Scientist: What is the target?

Colleague: Bacterial 5-hydroxyisourate hydrolase, an enzyme of uric acid breakdown. The site is a stretch of strands with adjoining loops, including the chain's tail.

Scientist: Here is the target sequence: MKRLTTHVLDTAKGKPGSNIKIELYSLQNGRELIKTLTTNSDGRTDEPLLEGDAFNHGQWELVFHVGNYFSETQNTDATMPFLDEIPLRFSISSDAHYHVPLLVSPWSYSTYRGS

And the starting design, a 79-residue minibinder: SEEEERAIKAMVRELMRRLGIENNEYGLEFLFDMVKDGLSESEIIRKLREIFPGLSEEKLRRAYEEARRFYEELRRRFQ

The predicted pose of the binder on its target:
């Protein structure tokens, strides 16, 4: 089923990145905020970021707000964290399941495209 | 499916025991996701080093192989 999903793993603590705000933007006509979600206790969202009629081909951006998460869970500086907003820009070009997870620590991050 | 999810969680716990992993069961759930998604062995091992920085290369490869075999068995069971 065509949809956009994500999952956040805190690689510094070896646990899900829970209570992290995620913003989804469409980049088709400027940068337009489409949806805001928060990760649950498993580091996932309770609903897909895109599904059904909202799922469209084009350019998208996910923004993960990890600064507060690390300051609350790992005692990092809340005023000027090294990683605060993490943007992932990507294209959807087929009617498929796009899984775009975040592997993150206070000092580095990575992603991949799953399905 | 709900049954498939339960089977993965059970295998995650079993793999933790076999590899001497005391925590970070979610890292192993990520491993199963990567295998299901068809990432190559080298890509998966690279991500596993990020997830389990204290595991030896031998254990990382063993985790990958066990997850790959389990996923193949899971597909046969729930197709």
């Amino acid at each position: 089923m065509k949809r956009l999903t994500t999952h956040v793993l805190d690689t510094a603590k070896g646990k899900p990145g829970s209570n992290i705000k995620i913003e989804l933007y469409s980049l088709q006509n400027g940068r337009e905020l489409i949806k805001t979600l928060t990760t649950n206790s498993d580091g996932r969202t309770d609903e897909p970021l895109l599904e059904g009629d909202a799922f469209n081909h084009g350019q998208w951006e996910l923004v993960f707000h990890v600064g507060n998460y690390f300051s609350e869970t790992q005692n990092t500086d809340a005023t000027m964290p090294f990683l605060d907003e993490i943007p992932l820009r990507f294209s959807i070009s087929s009617d498929a399941h796009y899984h775009v997870p975040l592997l993150v620590s206070p000092w580095s991050y990575s992603t991949y495209r799953g399905s | 499916s709900e049954e498939e999810e339960r089977a993965i969680k059970a295998m995650v716990r079993e793999l933790m025991r076999r590899l001497g992993i005391e925590n970070n069961e979610y890292g192993l759930e990520f491993l199963f996701d990567m295998v299901k998604d068809g990432l190559s062995e080298s890509e998966i091992i690279r991500k596993l080093r990020e997830i389990f920085p204290g595991l030896s290369e031998e254990k990382l490869r063993r985790a990958y192989e066990e997850a790959r075999r389990f996923y193949e068995e899971l597909r046969r069971r729930f197709q």

Colleague: Every structure and binding outcome we discuss is computed rather than measured.

Scientist: Binder Tyr26, in helix 2, rests against target Pro16 and Asp42. What does Tyr26Asn do?

Colleague: Predicted affinity rises, making this variant the incumbent, the design we build on. Asn26 hydrogen-bonds to target His7 and Asp42 and touches Leu9 and Pro16, while binder Glu29 gains a salt bridge to target Arg44. A small polar residue seems to suit this partly polar patch.

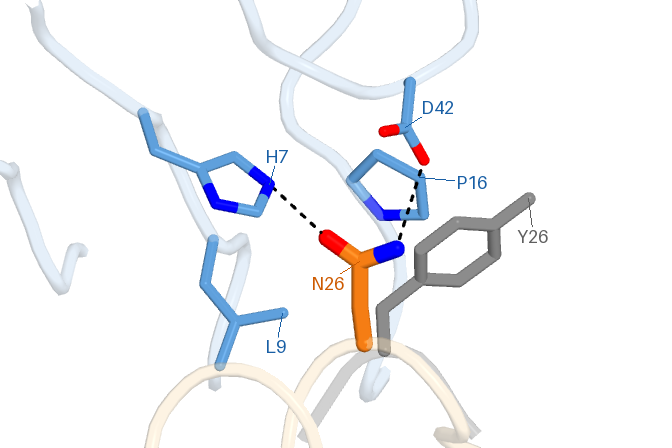
Tyr26Asn beside target His7, Leu9, Pro16 and Asp42, with the old side chain gray, the new one orange and target residues blue. Throughout, dashed lines are the polar contacts of just the one model drawn; the discussion ignores those that don't recur across predictions.

Scientist: Neighbouring Gly27 only grazes target Leu9. How about Gly27Tyr?

Colleague: It is a poorer predicted binder. Tyr27 meets target Leu9 and hydrogen-bonds to the backbone of Thr11 and Gly14, but binder Asn26 loses target His7 and Leu9. The ring may displace its neighbours.

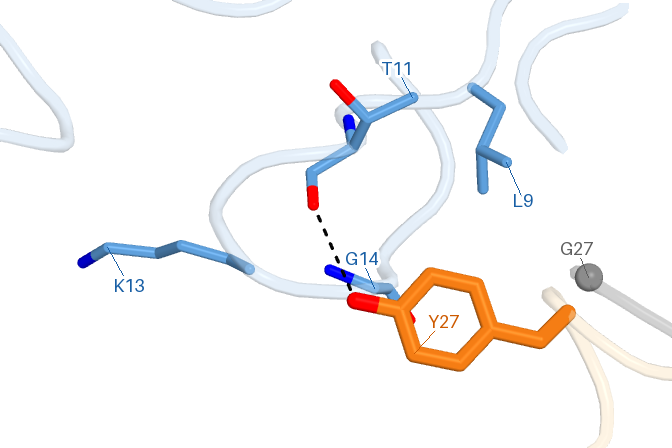
Gly27Tyr with target Leu9, Thr11 and Gly14.

Scientist: In helix 3, Glu50 hydrogen-bonds to target Ser110. And Glu50Ile?

Colleague: Predicted affinity is about level, so Glu50 stays. Isoleucine trades that bond for packing against target Thr11, apparently an even exchange.

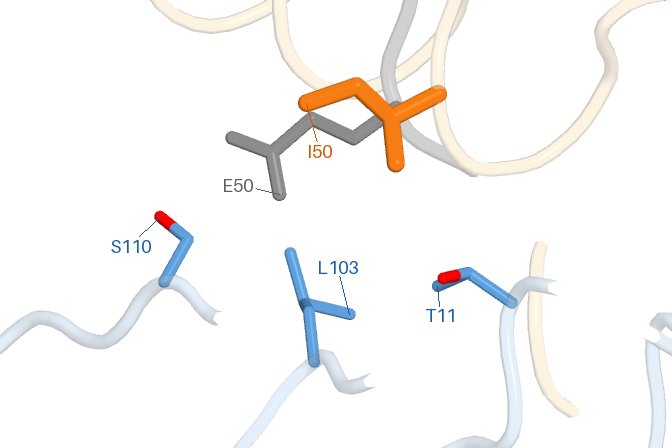
Glu50Ile with target Thr11, Leu103 and Ser110.

Scientist: Ile51, next along, sits against target Leu9 and Leu103. What follows from Ile51Gly?

Colleague: Predicted affinity falls sharply, and no reliable bound arrangement emerges. Glycine probably uncovers both leucines and may loosen the helix.

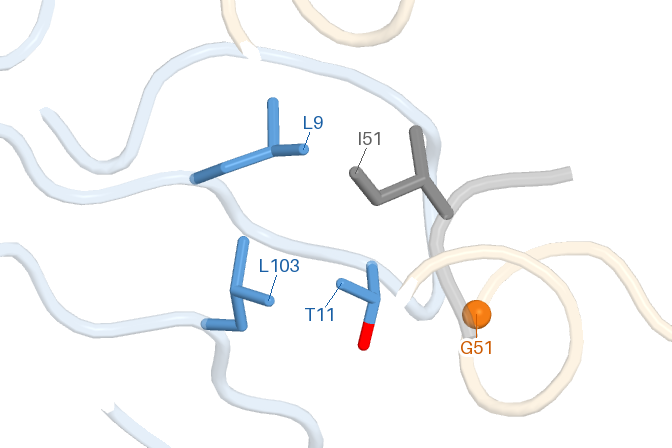
Ile51Gly laid onto the earlier pose, with target Leu9, Thr11 and Leu103.

Scientist: Glu29, in helix 2, pairs with target Arg44 but lies near the like-charged Asp42. What about Glu29Leu?

Colleague: It is predicted to impair binding. Leucine finds no lasting partner, and binder Asn26 loses target His7 and Leu9. The salt bridge seemingly outweighs any repulsion in this design.

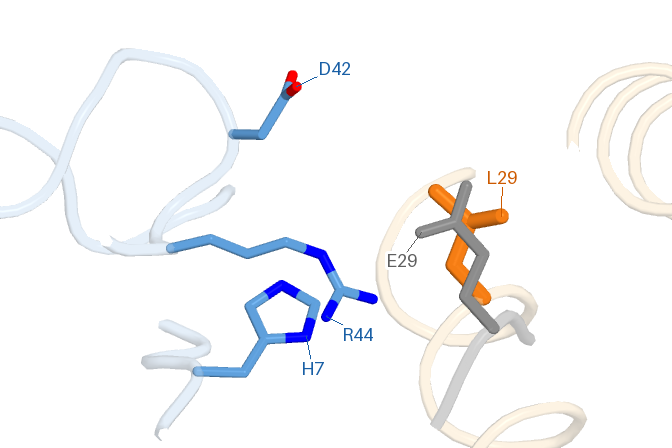
Glu29Leu with target His7, Asp42 and Arg44.

Scientist: Met34, in the same helix, touches target Tyr112. How does Met34Tyr fare?

Colleague: It is a far poorer predicted binder and cannot be placed with confidence. A rigid ring may not fit where flexible methionine does.

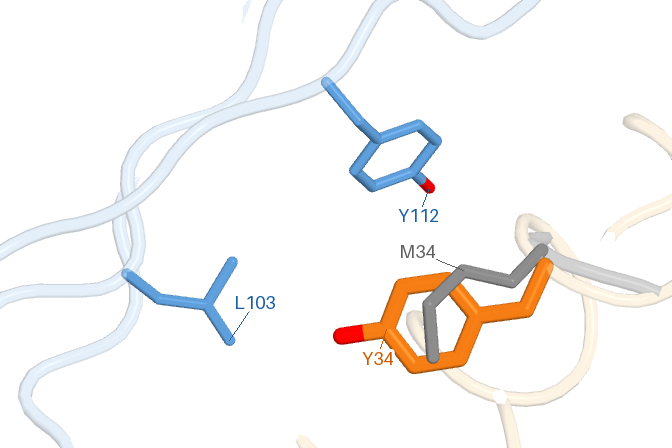
Met34Tyr with target Leu103 and Tyr112.

Scientist: Take Glu29Gln+Phe30Leu+Met34Leu. Glu29 pairs with target Arg44, Met34 touches target Tyr112, and Phe30 nestles among target His7, Leu9, Pro101, Leu103 and Tyr112.

Colleague: Predicted affinity falls steeply, leaving the binder's placement uncertain. Losing the central aromatic ring is a plausible cause, but this variant cannot separate the substitutions.

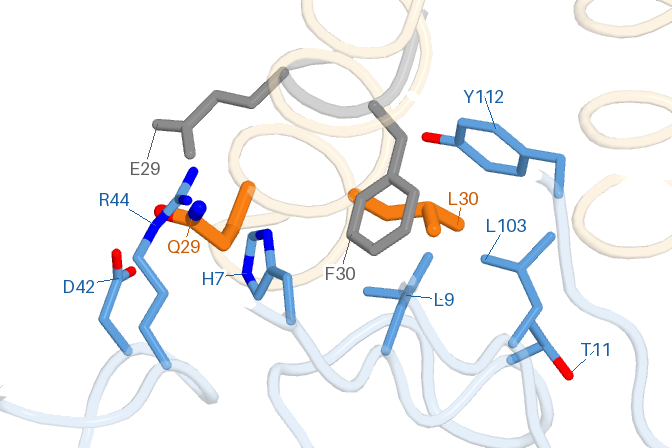
Phe30Leu and Glu29Gln laid onto the earlier pose, with target His7, Leu9, Arg44, Leu103 and Tyr112.

Scientist: Back to Glu50 and its hydrogen bond to target Ser110. What does Glu50Met do?

Colleague: It is predicted to improve binding and joins Asn26 in the incumbent. Met50 lies against target Tyr109 and Ser110, although some packing elsewhere is lost. Its long, flexible side chain may reach a surface that branched isoleucine cannot.

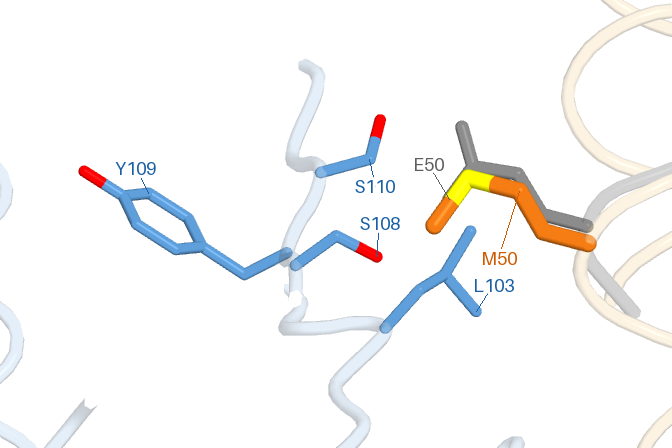
Glu50Met with target Leu103, Ser108, Tyr109 and Ser110.

Scientist: Consider Phe30Leu+Met34Pro+Asp37Tyr, all in helix 2. Phe30 now contacts target His7, Leu9, Pro101 and Leu103, and Met34 target Tyr112. Asp37 touches target Gly114 and hydrogen-bonds to Ser115.

Colleague: This is a much poorer predicted binder, with no dependable bound structure. Proline could break the helix, and the other substitutions could cost packing and hydrogen bonds, so none can be singled out.

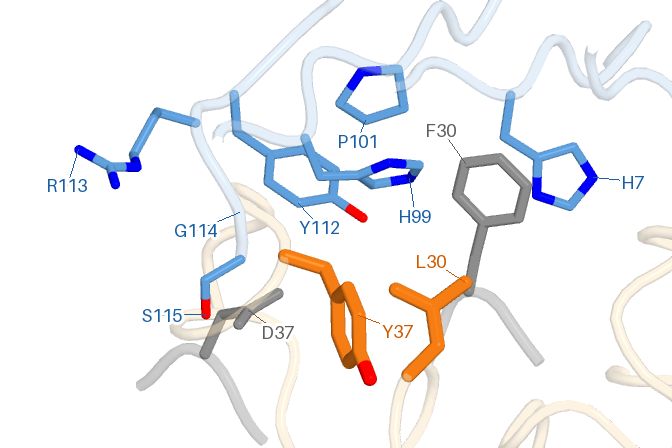
Phe30Leu and Asp37Tyr laid onto the earlier pose, with target His7, Pro101, Tyr112, Gly114 and Ser115.

Scientist: Glu57, in helix 4, has no regular contact with the target. And Glu57Asp?

Colleague: Predicted affinity is essentially unchanged, and the incumbent stays. Aspartate keeps the charge and likewise lies outside the interface.

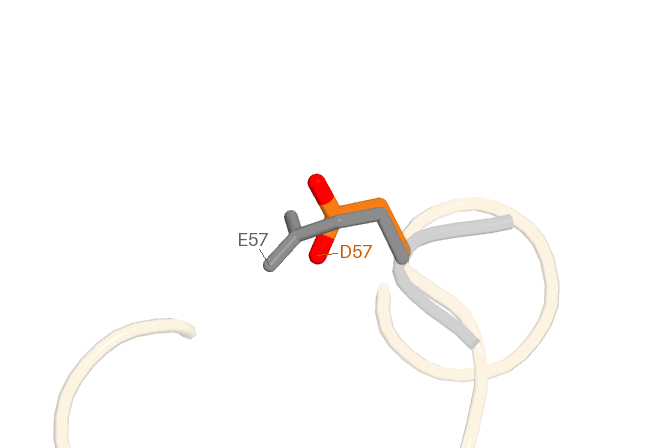
Glu57Asp, with no target residue close enough to draw.

Scientist: What about Phe30Tyr, on the ring lying against target His7, Leu9, Pro101 and Leu103?

Colleague: It is predicted to impair binding severely. Tyr30 loses target His7, keeps the others and adds Tyr112. Burying a hydroxyl on this largely nonpolar patch may be costly, though the contacts alone don't explain so large a fall.

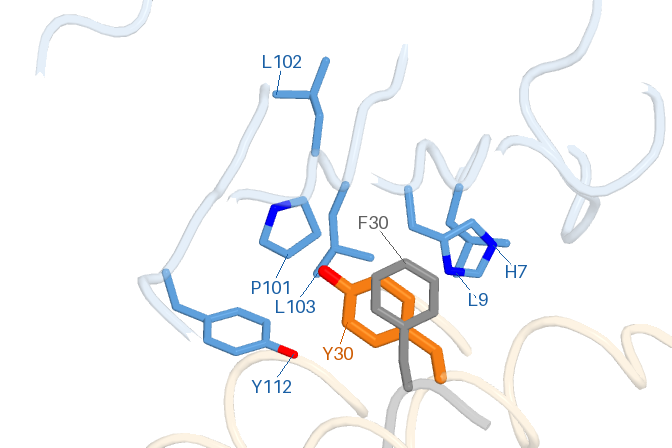
Phe30Tyr with target His7, Leu9, Pro101, Leu103 and Tyr112.

Scientist: Arg62, in helix 4, has no stable target partner. What happens with Arg62Glu?

Colleague: Predicted binding holds about steady, so Arg62 remains. Glutamate finds no partner either, which probably explains why reversing the charge matters little.

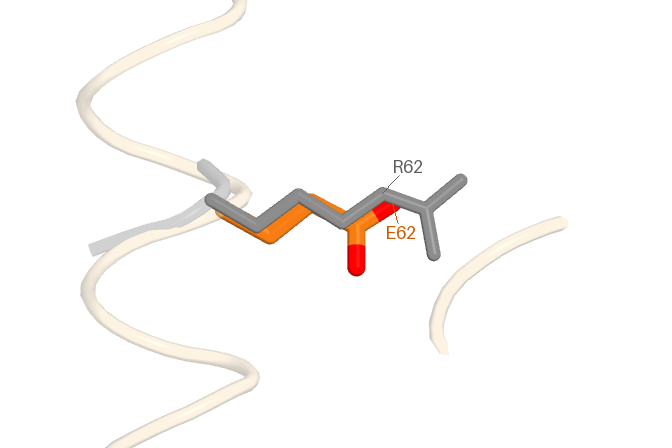
Arg62Glu, with no target residue near enough to show.

Scientist: Leu39, in the loop after helix 2, leans on target Tyr112. How about Leu39Asn?

Colleague: Predicted affinity falls a long way. Asn39 makes no lasting target contact, suggesting that the tyrosine needs a nonpolar neighbour here.

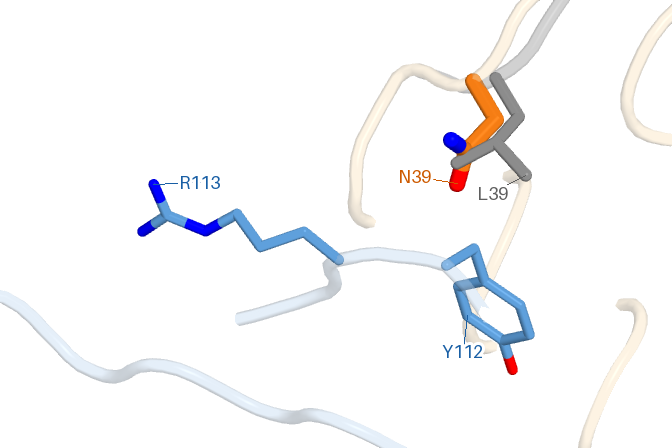
Leu39Asn with target Tyr112 and Arg113.

Scientist: And Glu29Lys+Leu39Val+Lys47Leu? Glu29 now just brushes target Arg44, and Leu39 touches target Tyr112. Lys47, in helix 3, lies along target Leu103 and Tyr112, hydrogen-bonding to Ser110 and the Thr111 backbone.

Colleague: The variant is a far poorer predicted binder. Lys29 and Val39 have no steady partners, and Leu47 keeps only target Tyr112. Lost hydrogen bonds and valine's shorter reach may both contribute, in unknown shares.

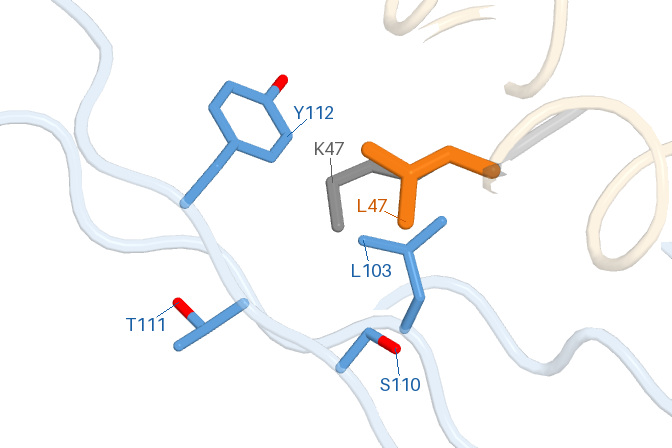
Lys47Leu with target Leu103, Ser110, Thr111 and Tyr112.

Scientist: Binder Met11, in helix 1, makes no consistent target contact. What does Met11Leu do?

Colleague: Predicted affinity hardly moves, and the incumbent stands. Leucine is similarly nonpolar and also stays off the interface.

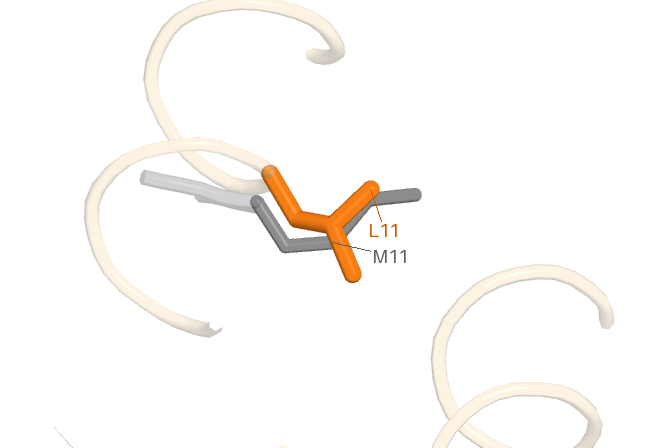
Met11Leu, with no target residue within drawing range.

Scientist: What about Met16Ala+Asp37Ser+Arg68Lys? Binder Met16, in helix 1, and Arg68, in helix 4, lack steady target contacts. Asp37 touches target Gly114 and hydrogen-bonds to Ser115.

Colleague: Predicted affinity rises greatly, and all three enter the incumbent. Ser37 keeps aspartate's contacts, and binder Asp33 gains hydrogen bonds to target Tyr112 and the Ser115 backbone. Binder Phe30 trades target Pro101 for Tyr112, while binder Asn26 and Lys36 lose hydrogen bonds. Ala16 and Lys68 remain without target partners. A small, neutral serine may let the target's tail settle near Asp33, but no variant isolates it.

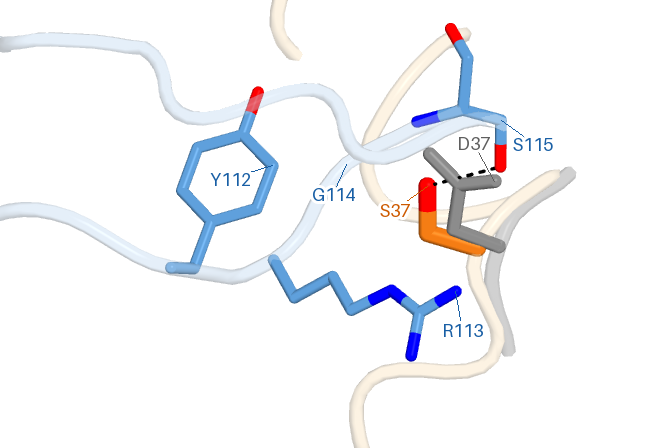
Asp37Ser with target Tyr112, Arg113, Gly114 and Ser115.

Scientist: Which design is best overall?

Colleague: The one carrying Met16Ala+Tyr26Asn+Asp37Ser+Glu50Met+Arg68Lys. It is a far better predicted binder than the start, with a confidently modelled interface. Its sequence is: SEEEERAIKAMVRELARRLGIENNENGLEFLFDMVKSGLSESEIIRKLRMIFPGLSEEKLRRAYEEAKRFYEELRRRFQ

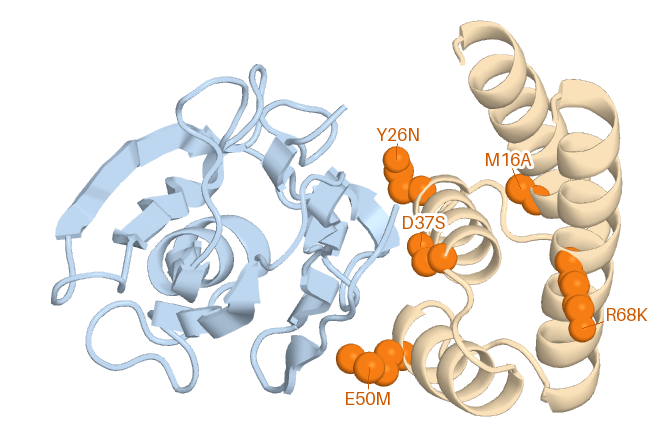
The final complex, with the target pale blue, the binder pale orange and side chains that differ from the start as orange spheres.

Scientist: So what does this target want from a binder?

Colleague: The predictions favor nonpolar cover for target Leu9, Leu103 and Tyr112, supplied by binder Phe30, Met34, Leu39 and Ile51. Around that core, they favor a small polar asparagine at binder position 26, glycine over tyrosine at 27, glutamate over leucine at 29, and flexible methionine at 50. Binder Lys47, Asp33 and Ser37 provide hydrogen bonds along the target's closing stretch, though their individual worth is untested.

They argue against stripping the side chain from position 51, making 30 or 39 more polar, or putting tyrosine at 34. Single substitutions away from the interface, at binder positions 11, 57 and 62, make little predicted difference.